Substitutions in a minibinder against a gamma-glutamylcyclotransferase family protein

The target is a gamma-glutamylcyclotransferase family protein from Myxococcota.

Target sequence: MTGQKNAPTRRTASRSNPRAREVEPHTRVFVYGTLLAGERNHHLLEGARLVLEARTQPTFTLYDFGGFPGMVPGGDHAVPGEVYEVDEPALAAMDRLEGHPRFYQRTSIGLEDGTTVQAYVLRPDQVSHLPIIPSGSWRARYKGTPP

Starting binder sequence: MSPPPLPRLFIDLEDFKSAEEILREVEREIREIVREEGGAEDVRFAVALKVRGKWYPVVKESSPYDLEEIKREVREGLKRVLALAEEEERRREQ

Predicted complex (target, then binder):
């Protein structure tokens, strides 16, 4: 005989439960640069589930900062990448790496299959002076350049 | 073995009055990141600077942690970026 009561009183609040709304178990984030599997910062996704490998709609342009890329709306790139399900701690770490919201804006984008996911993007006016990655792919950024 | 991490520093020129203030902020941020990484000597940094709404890479990938060498790399990158940003503004005014 334990002290457990078999009829826990359901707490009735006059307001909705904001904690249930605030505790989103996962966010789907599309990554296309140094967070990709095998790339420099992928450790931030350790333990996150890979949902799929995907391409964006062909409506972006990928720019080169030298050590990492920046994806912007506009243009004809279908940027290849990976979609991960991330919890709040992982999302916070990714936001910190990406300097969101002061550098990248994390926002909804469309994938080629019609689904919508979060991704880190920049505005065209912030980066139009930088080189374009012609392949539209961070992993294939050296295409046409011998090693 | 995974390649070493590449943390990023983002500096907005509007937050500072001089290159020396920028370098002090970069030093502070690097020391904090290294402390958080447990003193990892193989950590390298990327640094970007915002000038009048545009982002410029200042350092693509630094040397491994050596504070004085990284500061030298940032100082040289700042000179280059500020010259590029000035040239970009002149083209827009024509």
């Amino acid at each position: 005989m334990t002290g457990q009561k078999n009829a826990p009183t359901r707490r009735t609040a006059s307001r909705s439960n904001p904690r249930a709304r605030e505790v989103e178990p996962h966010t789907r984030v599309f990554v296309y640069g140094t967070l990709l599997a095998g790339e420099r910062n992928h450790h931030l996704l350790e333990g996150a589930r890979l949902v799929l490998e995907a391409r964006t709609q062909p409506t972006f342009t990928l720019y080169d900062f030298g050590g990492f890329p920046g994806m912007v709306p506009g243009g004809d790139h279908a940027v290849p990448g990976e979609v991960y399900e991330v919890d709040e701690p992982a999302l916070a770490a990714m936001d910190r790496l990406e300097g969101h919201p002061r550098f990248y804006q994390r926002t909804s984008i469309g994938l080629e299959d019609g689904t919508t996911v979060q991704a880190y993007v920049l505005r065209p006016d912030q980066v139009s002076h930088l080189p374009i990655i012609p392949s539209g792919s961070w992993r294939a950024r050296y295409k046409g350049t011998p090693p | 073995m995974s390649p070493p991490p590449l943390p990023r520093l983002f500096i907005d020129l509007e937050d500072f009055k001089s290159a020396e203030e920028i370098l002090r902020e970069v030093e502070r941020e690097i020391r904090e990141i290294v402390r958080e990484e447990g003193g990892a000597e193989d950590v390298r940094f990327a640094v970007a600077l915002k000038v009048r709404g545009k982002w410029y890479p200042v350092v693509k990938e630094s040397s491994p942690y050596d504070l004085e060498e990284i500061k030298r790399e940032v100082r040289e990158g700042l000179k280059r970026v500020l010259a590029l940003a000035e040239e970009e503004e002149r083209r827009r005014e024509q």

All structures and outcomes here are computed predictions, unconfirmed by experiment.

The first design makes R8V and K54L in the starting binder, our initial incumbent. On this prediction, they would make binding far weaker. Binder R8, on the first strand, forms a salt bridge with target E98, hydrogen bonds to target T34 and lies against target F68 and L97. Binder K54, on the third strand, hydrogen bonds to the backbone of target D125. Valine and leucine cannot supply these polar interactions, a plausible cause of the loss, but the variant cannot be placed reliably on the target.

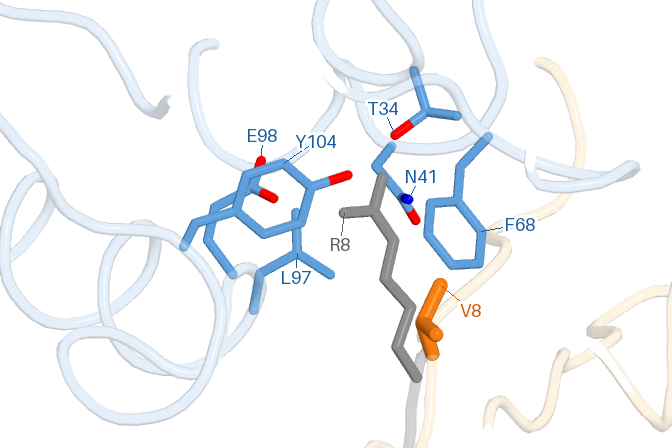
R8V near target T34, F68, L97 and E98, with the old side chain gray, the new one orange and target residues blue. Dashes in these pictures mark polar contacts in a single prediction; the text counts only contacts that most of the models share.

Next come R8E, D12N and K54Y: a far worse predicted binder, again without a dependable pose. Glutamate at binder position 8 would face the like charge of target E98, and tyrosine replaces the lysine that reaches target D125. Binder D12 has no regular partner to lose. Repulsion is a reasonable suspect, though the three effects cannot be separated.

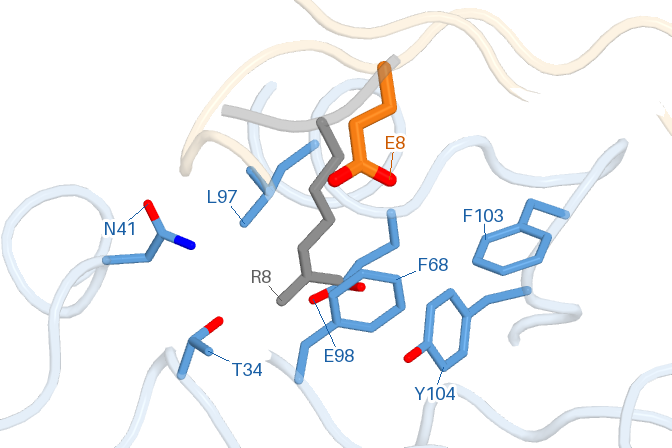
R8E beside target T34, F68, L97, E98 and F103.

With L6K and R8G, affinity is expected to fall sharply. Binder L6, on the first strand, rests against target R40 and G67, so lysine would bring a positive charge beside an arginine. Glycine at position 8 leaves no side chain to reach target E98. Either could matter, but the new arrangement is too uncertain to inspect.

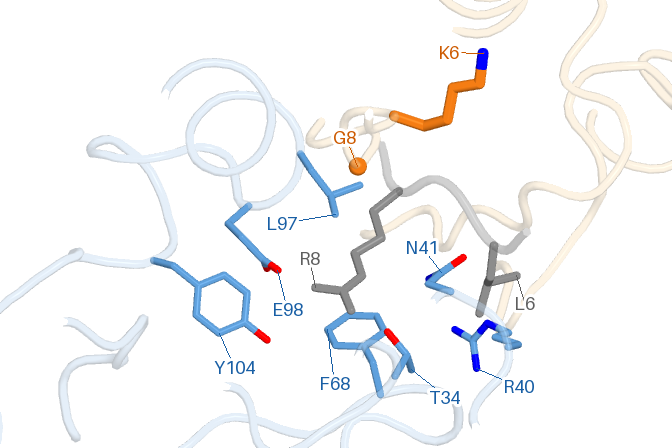
R8G and L6K among target T34, R40, N41, F68 and E98.

The predicted effect of P7V, F10E and E61D on binding, judged against the incumbent, is a large reduction. Binder P7 only grazes the target, whereas F10, on the same strand, nestles among target F68, E98, G99 and F103. That partly aromatic, partly acidic patch probably disfavors glutamate. Shortening binder loop residue E61 may also strain its salt bridge with target R40. No trustworthy pose emerges to test either idea.

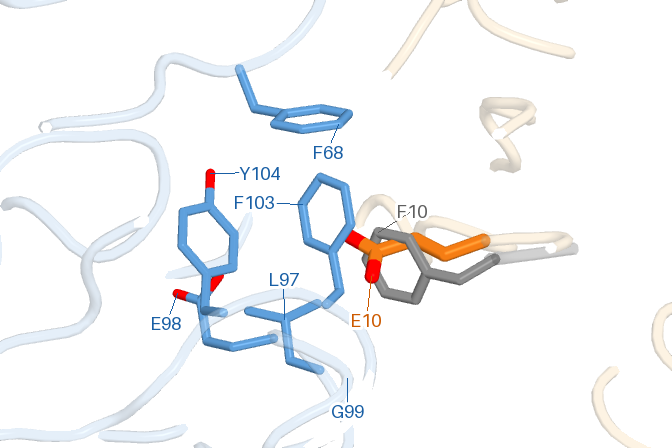
F10E, with the variant laid onto the earlier design's pose, near target F68, E98, G99 and F103.

P5H and D12W would, on this prediction, make binding much weaker. Binder P5 leans on target H43 from the proline-rich opening loop, and histidine may loosen that stiff segment. Tryptophan adds bulk at a first-strand position with no consistent target contact. The variant's placement is unresolved, so the cause remains open.

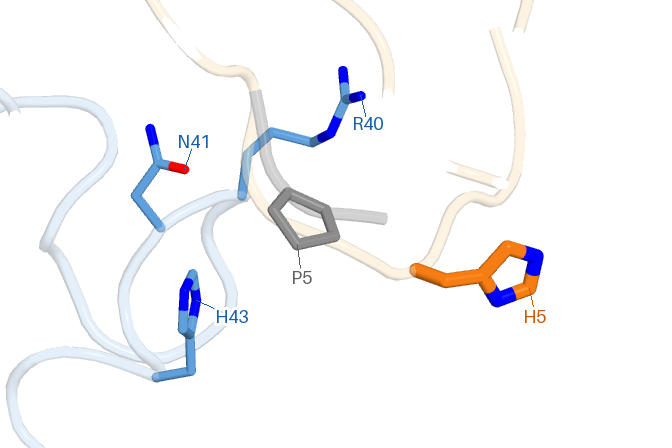
P5H, with the variant laid onto the earlier design's pose, near target R40, N41 and H43.

P4Q, R8T and P57I give a far worse binder in the prediction, with no reliable bound structure. Binder P4 hydrogen bonds to target R40 through its backbone, which glutamine could also do. Threonine, however, is probably too short to bond with target E98 and has no charge. Isoleucine may also fit poorly where binder P57 meets target F65 and L130. The starting binder remains the incumbent.

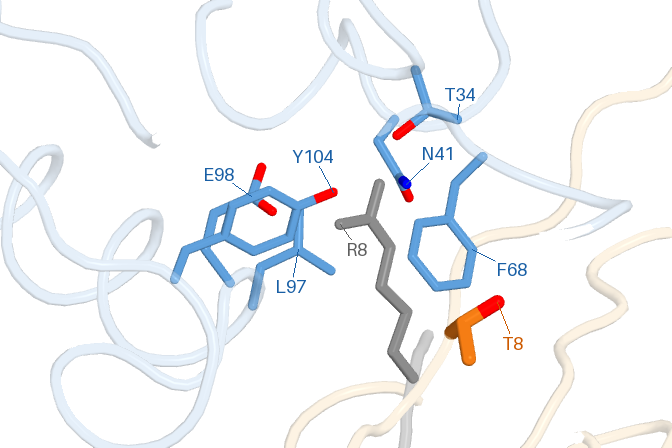
R8T with target T34, F68, L97 and E98.

Given P3E and R8K, affinity for the target is predicted to increase. In the opening loop, binder E3 still lies against target R40, as the proline does, and adds a salt bridge to it. Binder K8 gives up the hydrogen bond to target T34 but retains the salt bridge with target E98 and the packing against F68 and L97. Unlike valine, glutamate, glycine or threonine, lysine preserves a long chain with a positive tip, which seems to be what this site needs. Neither substitution can be credited alone, and both carry forward in the new incumbent.

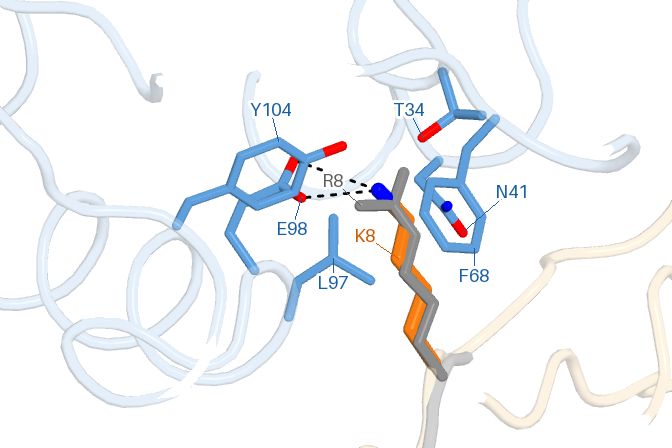
R8K with target T34, F68, L97 and E98.

Judged against that incumbent, the computed effect of P7R, L9V and Y56W on binding is an improvement. Binder R7 settles against target L97, which proline only brushes. Binder position 9 has no lasting target contact before or after, and W56 covers target H129 much as tyrosine does. Hydrogen bonds also appear from binder E37 to target H43 and from binder K54 to target S128, so the gain may reflect small adjustments across the interface. This design becomes the incumbent, with all three substitutions.

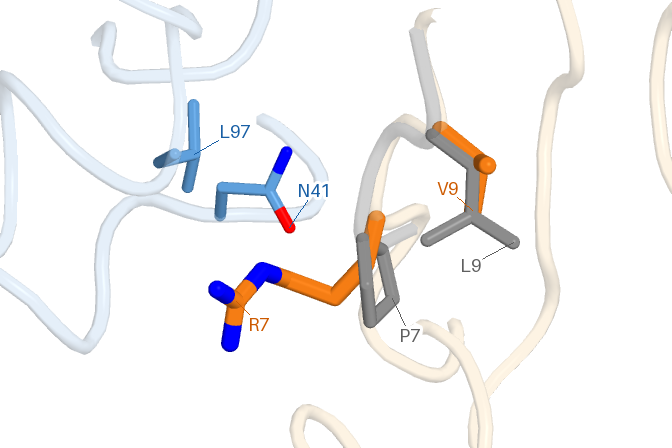
P7R and L9V with target N41 and L97.

On this prediction, L6I, D15P and E37R would leave binding about the same. Binder I6 keeps leucine's contacts, including the backbone hydrogen bond to target N41, and also meets target T34. Binder P15 loses the salt bridge from its loop to target R102, R37 on the first helix lets go of target H43, and binder K8 leaves target L97. Those contacts may be dispensable, or isoleucine may offset their loss. The incumbent stays.

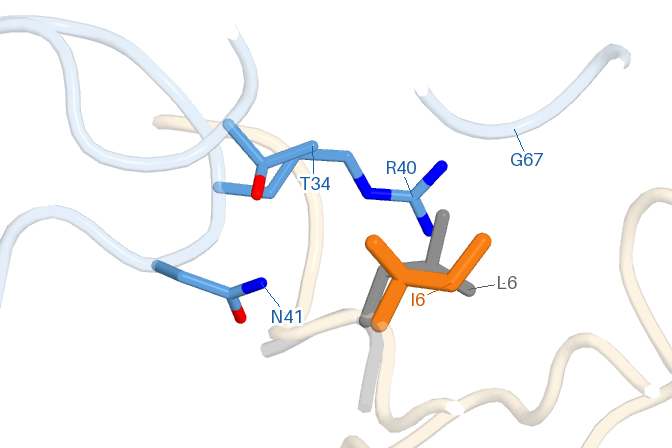
L6I among target T34, R40, N41 and G67.

R7G, W56Y and E73Q follow: no appreciable change in predicted binding, and none is kept. Glycine removes the contact with target L97, while binder K8 gains a hydrogen bond to target T34. Either aromatic ring at binder position 56 sits against target H129, and position 73, on the second helix, engages nothing on the target. Neither R7 nor W56 of the binder appears essential, although both arrive in an improved design.

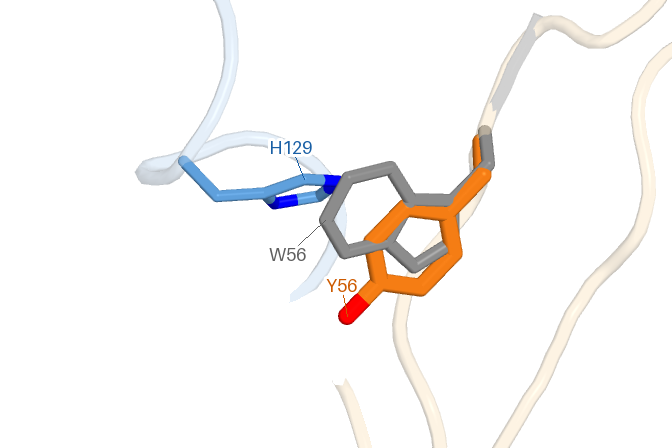
W56Y beside target H129.

In the event of G53K and R75E, predicted affinity stays roughly put, so the incumbent stands. Binder loop position 53 only skims target D125 and Q126, whether glycine or lysine, and helix position 75 has no stable target partner with either charge. Placing a lysine near an aspartate evidently does not guarantee a salt bridge.

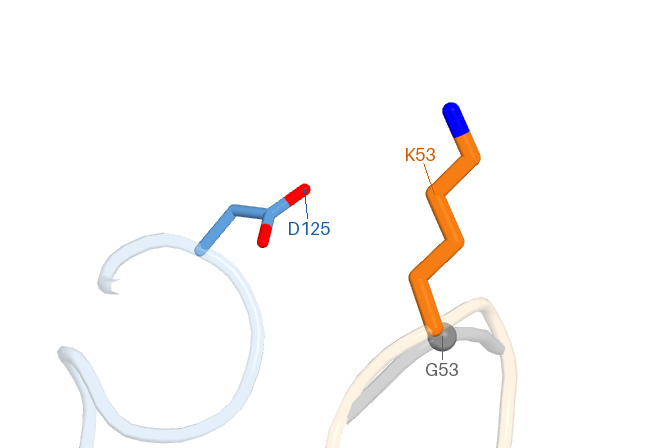
G53K beside target D125.

The modelled effect of R7E and A46V on binding, relative to the incumbent, is a reduction, and both are dropped. Binder E7 retains little contact with target L97. On the second strand, V46 still meets target F68, but its branched side chain may crowd a space suited to alanine. Binder E37 loses its hydrogen bond to target H43 and binder K60 leaves target G66, while a new salt bridge joins binder E29 to target R102.

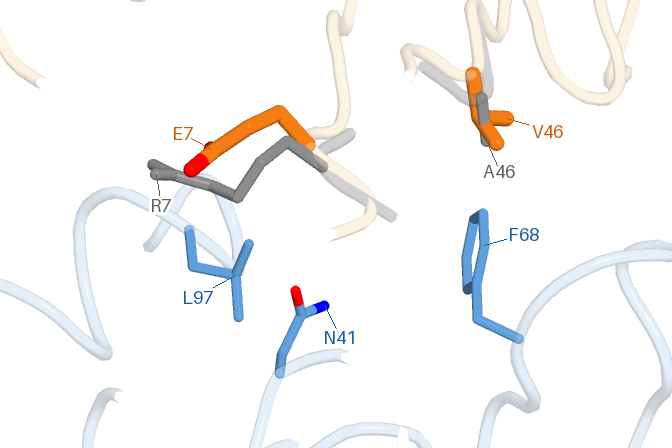
R7E and A46V with target N41, F68 and L97.

By this prediction, L6V and E61G would make binding far weaker. Binder V6 keeps the backbone bond to target N41 but trades contact with target G67 for T34. Binder G61 offers target R40 only a backbone hydrogen bond in place of a salt bridge. Binder K8 also leaves target L97, and binder E37 no longer bonds to target H43. The missing negative charge is a likely contributor, although the smaller valine may share responsibility.

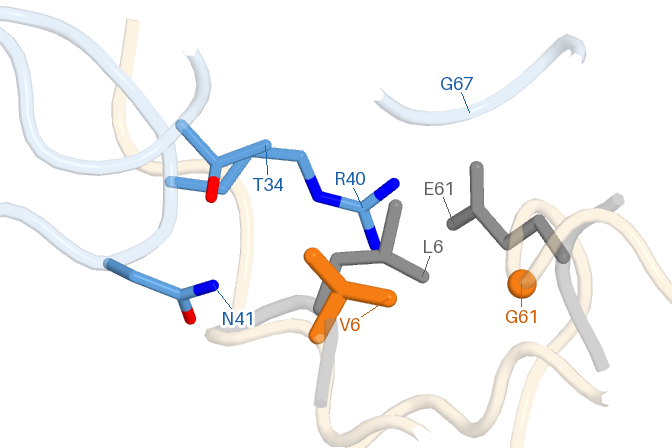
L6V and E61G among target T34, R40, N41 and G67.

L6Y and E61V, at the same positions, yield a much worse predicted binder. Tyrosine keeps leucine's contacts and adds target T34, but binder P4, P5 and E37 lose their interactions with target R40 or H43, perhaps because the larger ring displaces the opening loop. Binder V61 scarcely reaches target R40. As in the preceding design, a large loss accompanies removal of that salt bridge.

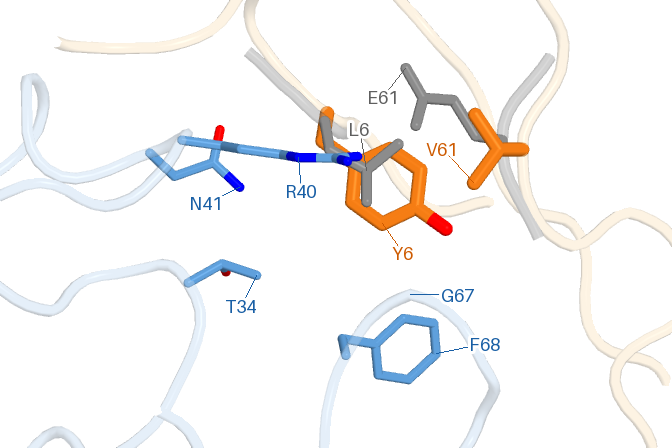
L6Y and E61V among target T34, R40, N41, G67 and F68.

With F10Y, K54Q and E61K, affinity is expected to decrease greatly. The binder shifts on the target, and Y10 no longer occupies the patch at target E98, G99 and F103, possibly because its hydroxyl is hard to bury. Binder Q54 still touches target H129 but loses the hydrogen bonds to target D125 and S128. Binder K61 disengages from target R40, as like charges would suggest. With several anchors disturbed, no single cause stands out.

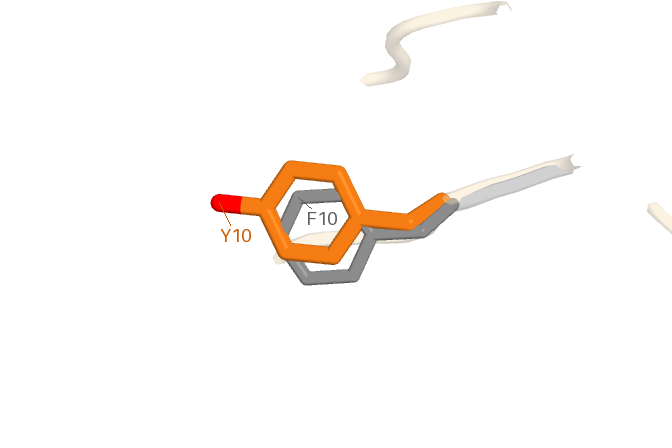
F10Y, with the old binder laid onto the new pose and no target residue near enough to draw.

Against the unchanged incumbent, the predicted effect of K17G and W56Y on binding is about neutral, and neither is adopted. Binder loop position 17 has no persistent target contact in either form, and tyrosine again stands in for tryptophan against target H129. The hydrogen bond from binder K54 to target S128 disappears, suggesting that it contributes little.

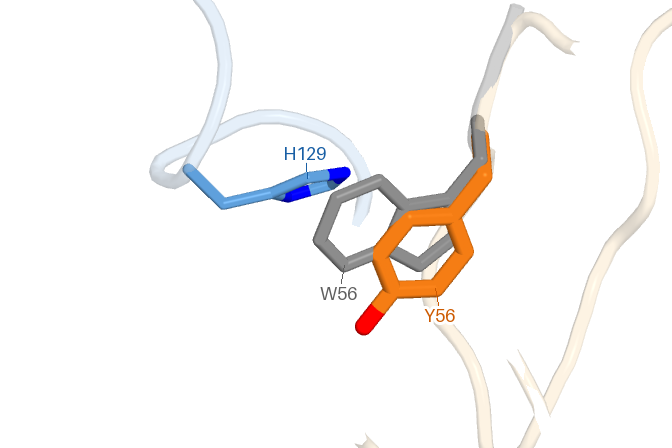
W56Y next to target H129.

L6I, K54Q and P57H would, as computed, make binding far weaker. Binder I6 loses contact with target G67, and Q54 gives up lysine's hydrogen bonds. Binder H57 stays against target F65 and bonds to its backbone, but leaves target L130. Nearby, binder W55 loses both its packing against target F65 and its backbone pairing with target Q126. Binder K50 approaches the like charge of target R123, and a new salt bridge from binder D12 to target R102 does not rescue the design. Since L6I is tolerated in an earlier combination, disruption of the third strand is the likelier explanation.

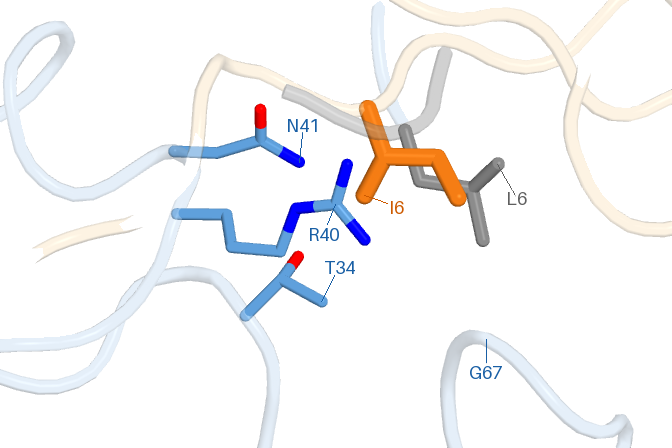
L6I, with the old binder laid onto the new pose, near target T34, R40, N41 and G67.

Then come R7E and E88F: essentially no change in predicted binding, so the incumbent holds. Binder E7 again nearly loses target L97, while F88, on the second helix, makes fuller contact with target H129 than glutamate does. The backbone of binder F10 gains a hydrogen bond to target R102, and the bonds to target H43 and S128 lapse. Tolerance of R7E here points toward A46V as the earlier liability, unless F88 is compensating.

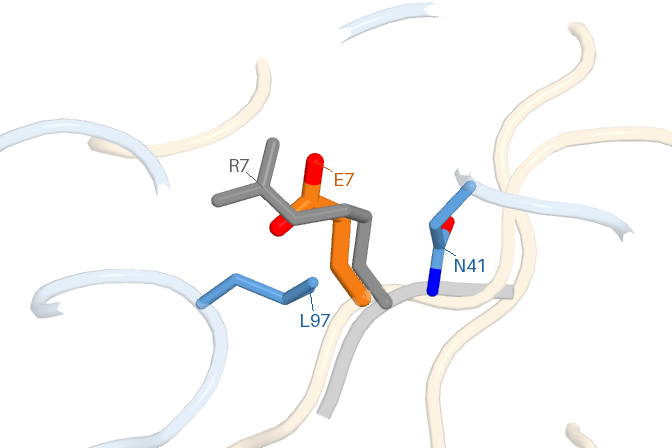
R7E with target N41 and L97.

The best design overall carries P3E, P7R, R8K, L9V and Y56W. It is predicted to bind far better than the starting binder, with a confidently modelled interface.

Final binder sequence: MSEPPLRKVFIDLEDFKSAEEILREVEREIREIVREEGGAEDVRFAVALKVRGKWWPVVKESSPYDLEEIKREVREGLKRVLALAEEEERRREQ

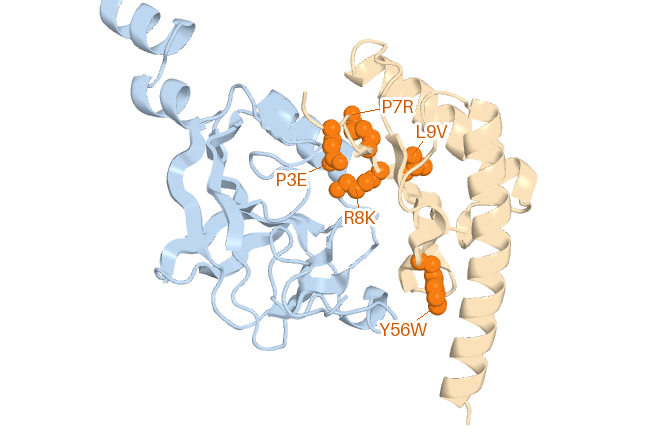
The whole final complex, with the target pale blue, the binder pale orange and side chains that differ from the start as orange spheres.

The predictions favor a binder that matches the charges of target E98 and R40, though substitutions are always combined and individual roles are therefore inferred. Binder position 8 calls for a long, positive side chain that crosses target F68 and L97 to reach E98. Target R40 is best served by glutamates at binder positions 3 and 61. Around these, the favored binder has proline at 5 against target H43, leucine or isoleucine at 6, phenylalanine at 10 against target F103, and probably a small residue at 46 against target F68. Its third strand keeps K54, W55 and P57 against target F65 and the stretch from D125 to L130, with tyrosine or tryptophan at 56.

The predictions disfavor designs with a short or acidic residue at binder position 8, aspartate, glycine, valine or lysine at 61, added polarity at 10, or a replacement for proline at 5 or 57. Binder positions 7, 15, 17, 37, 53, 73, 75 and 88 appear more forgiving.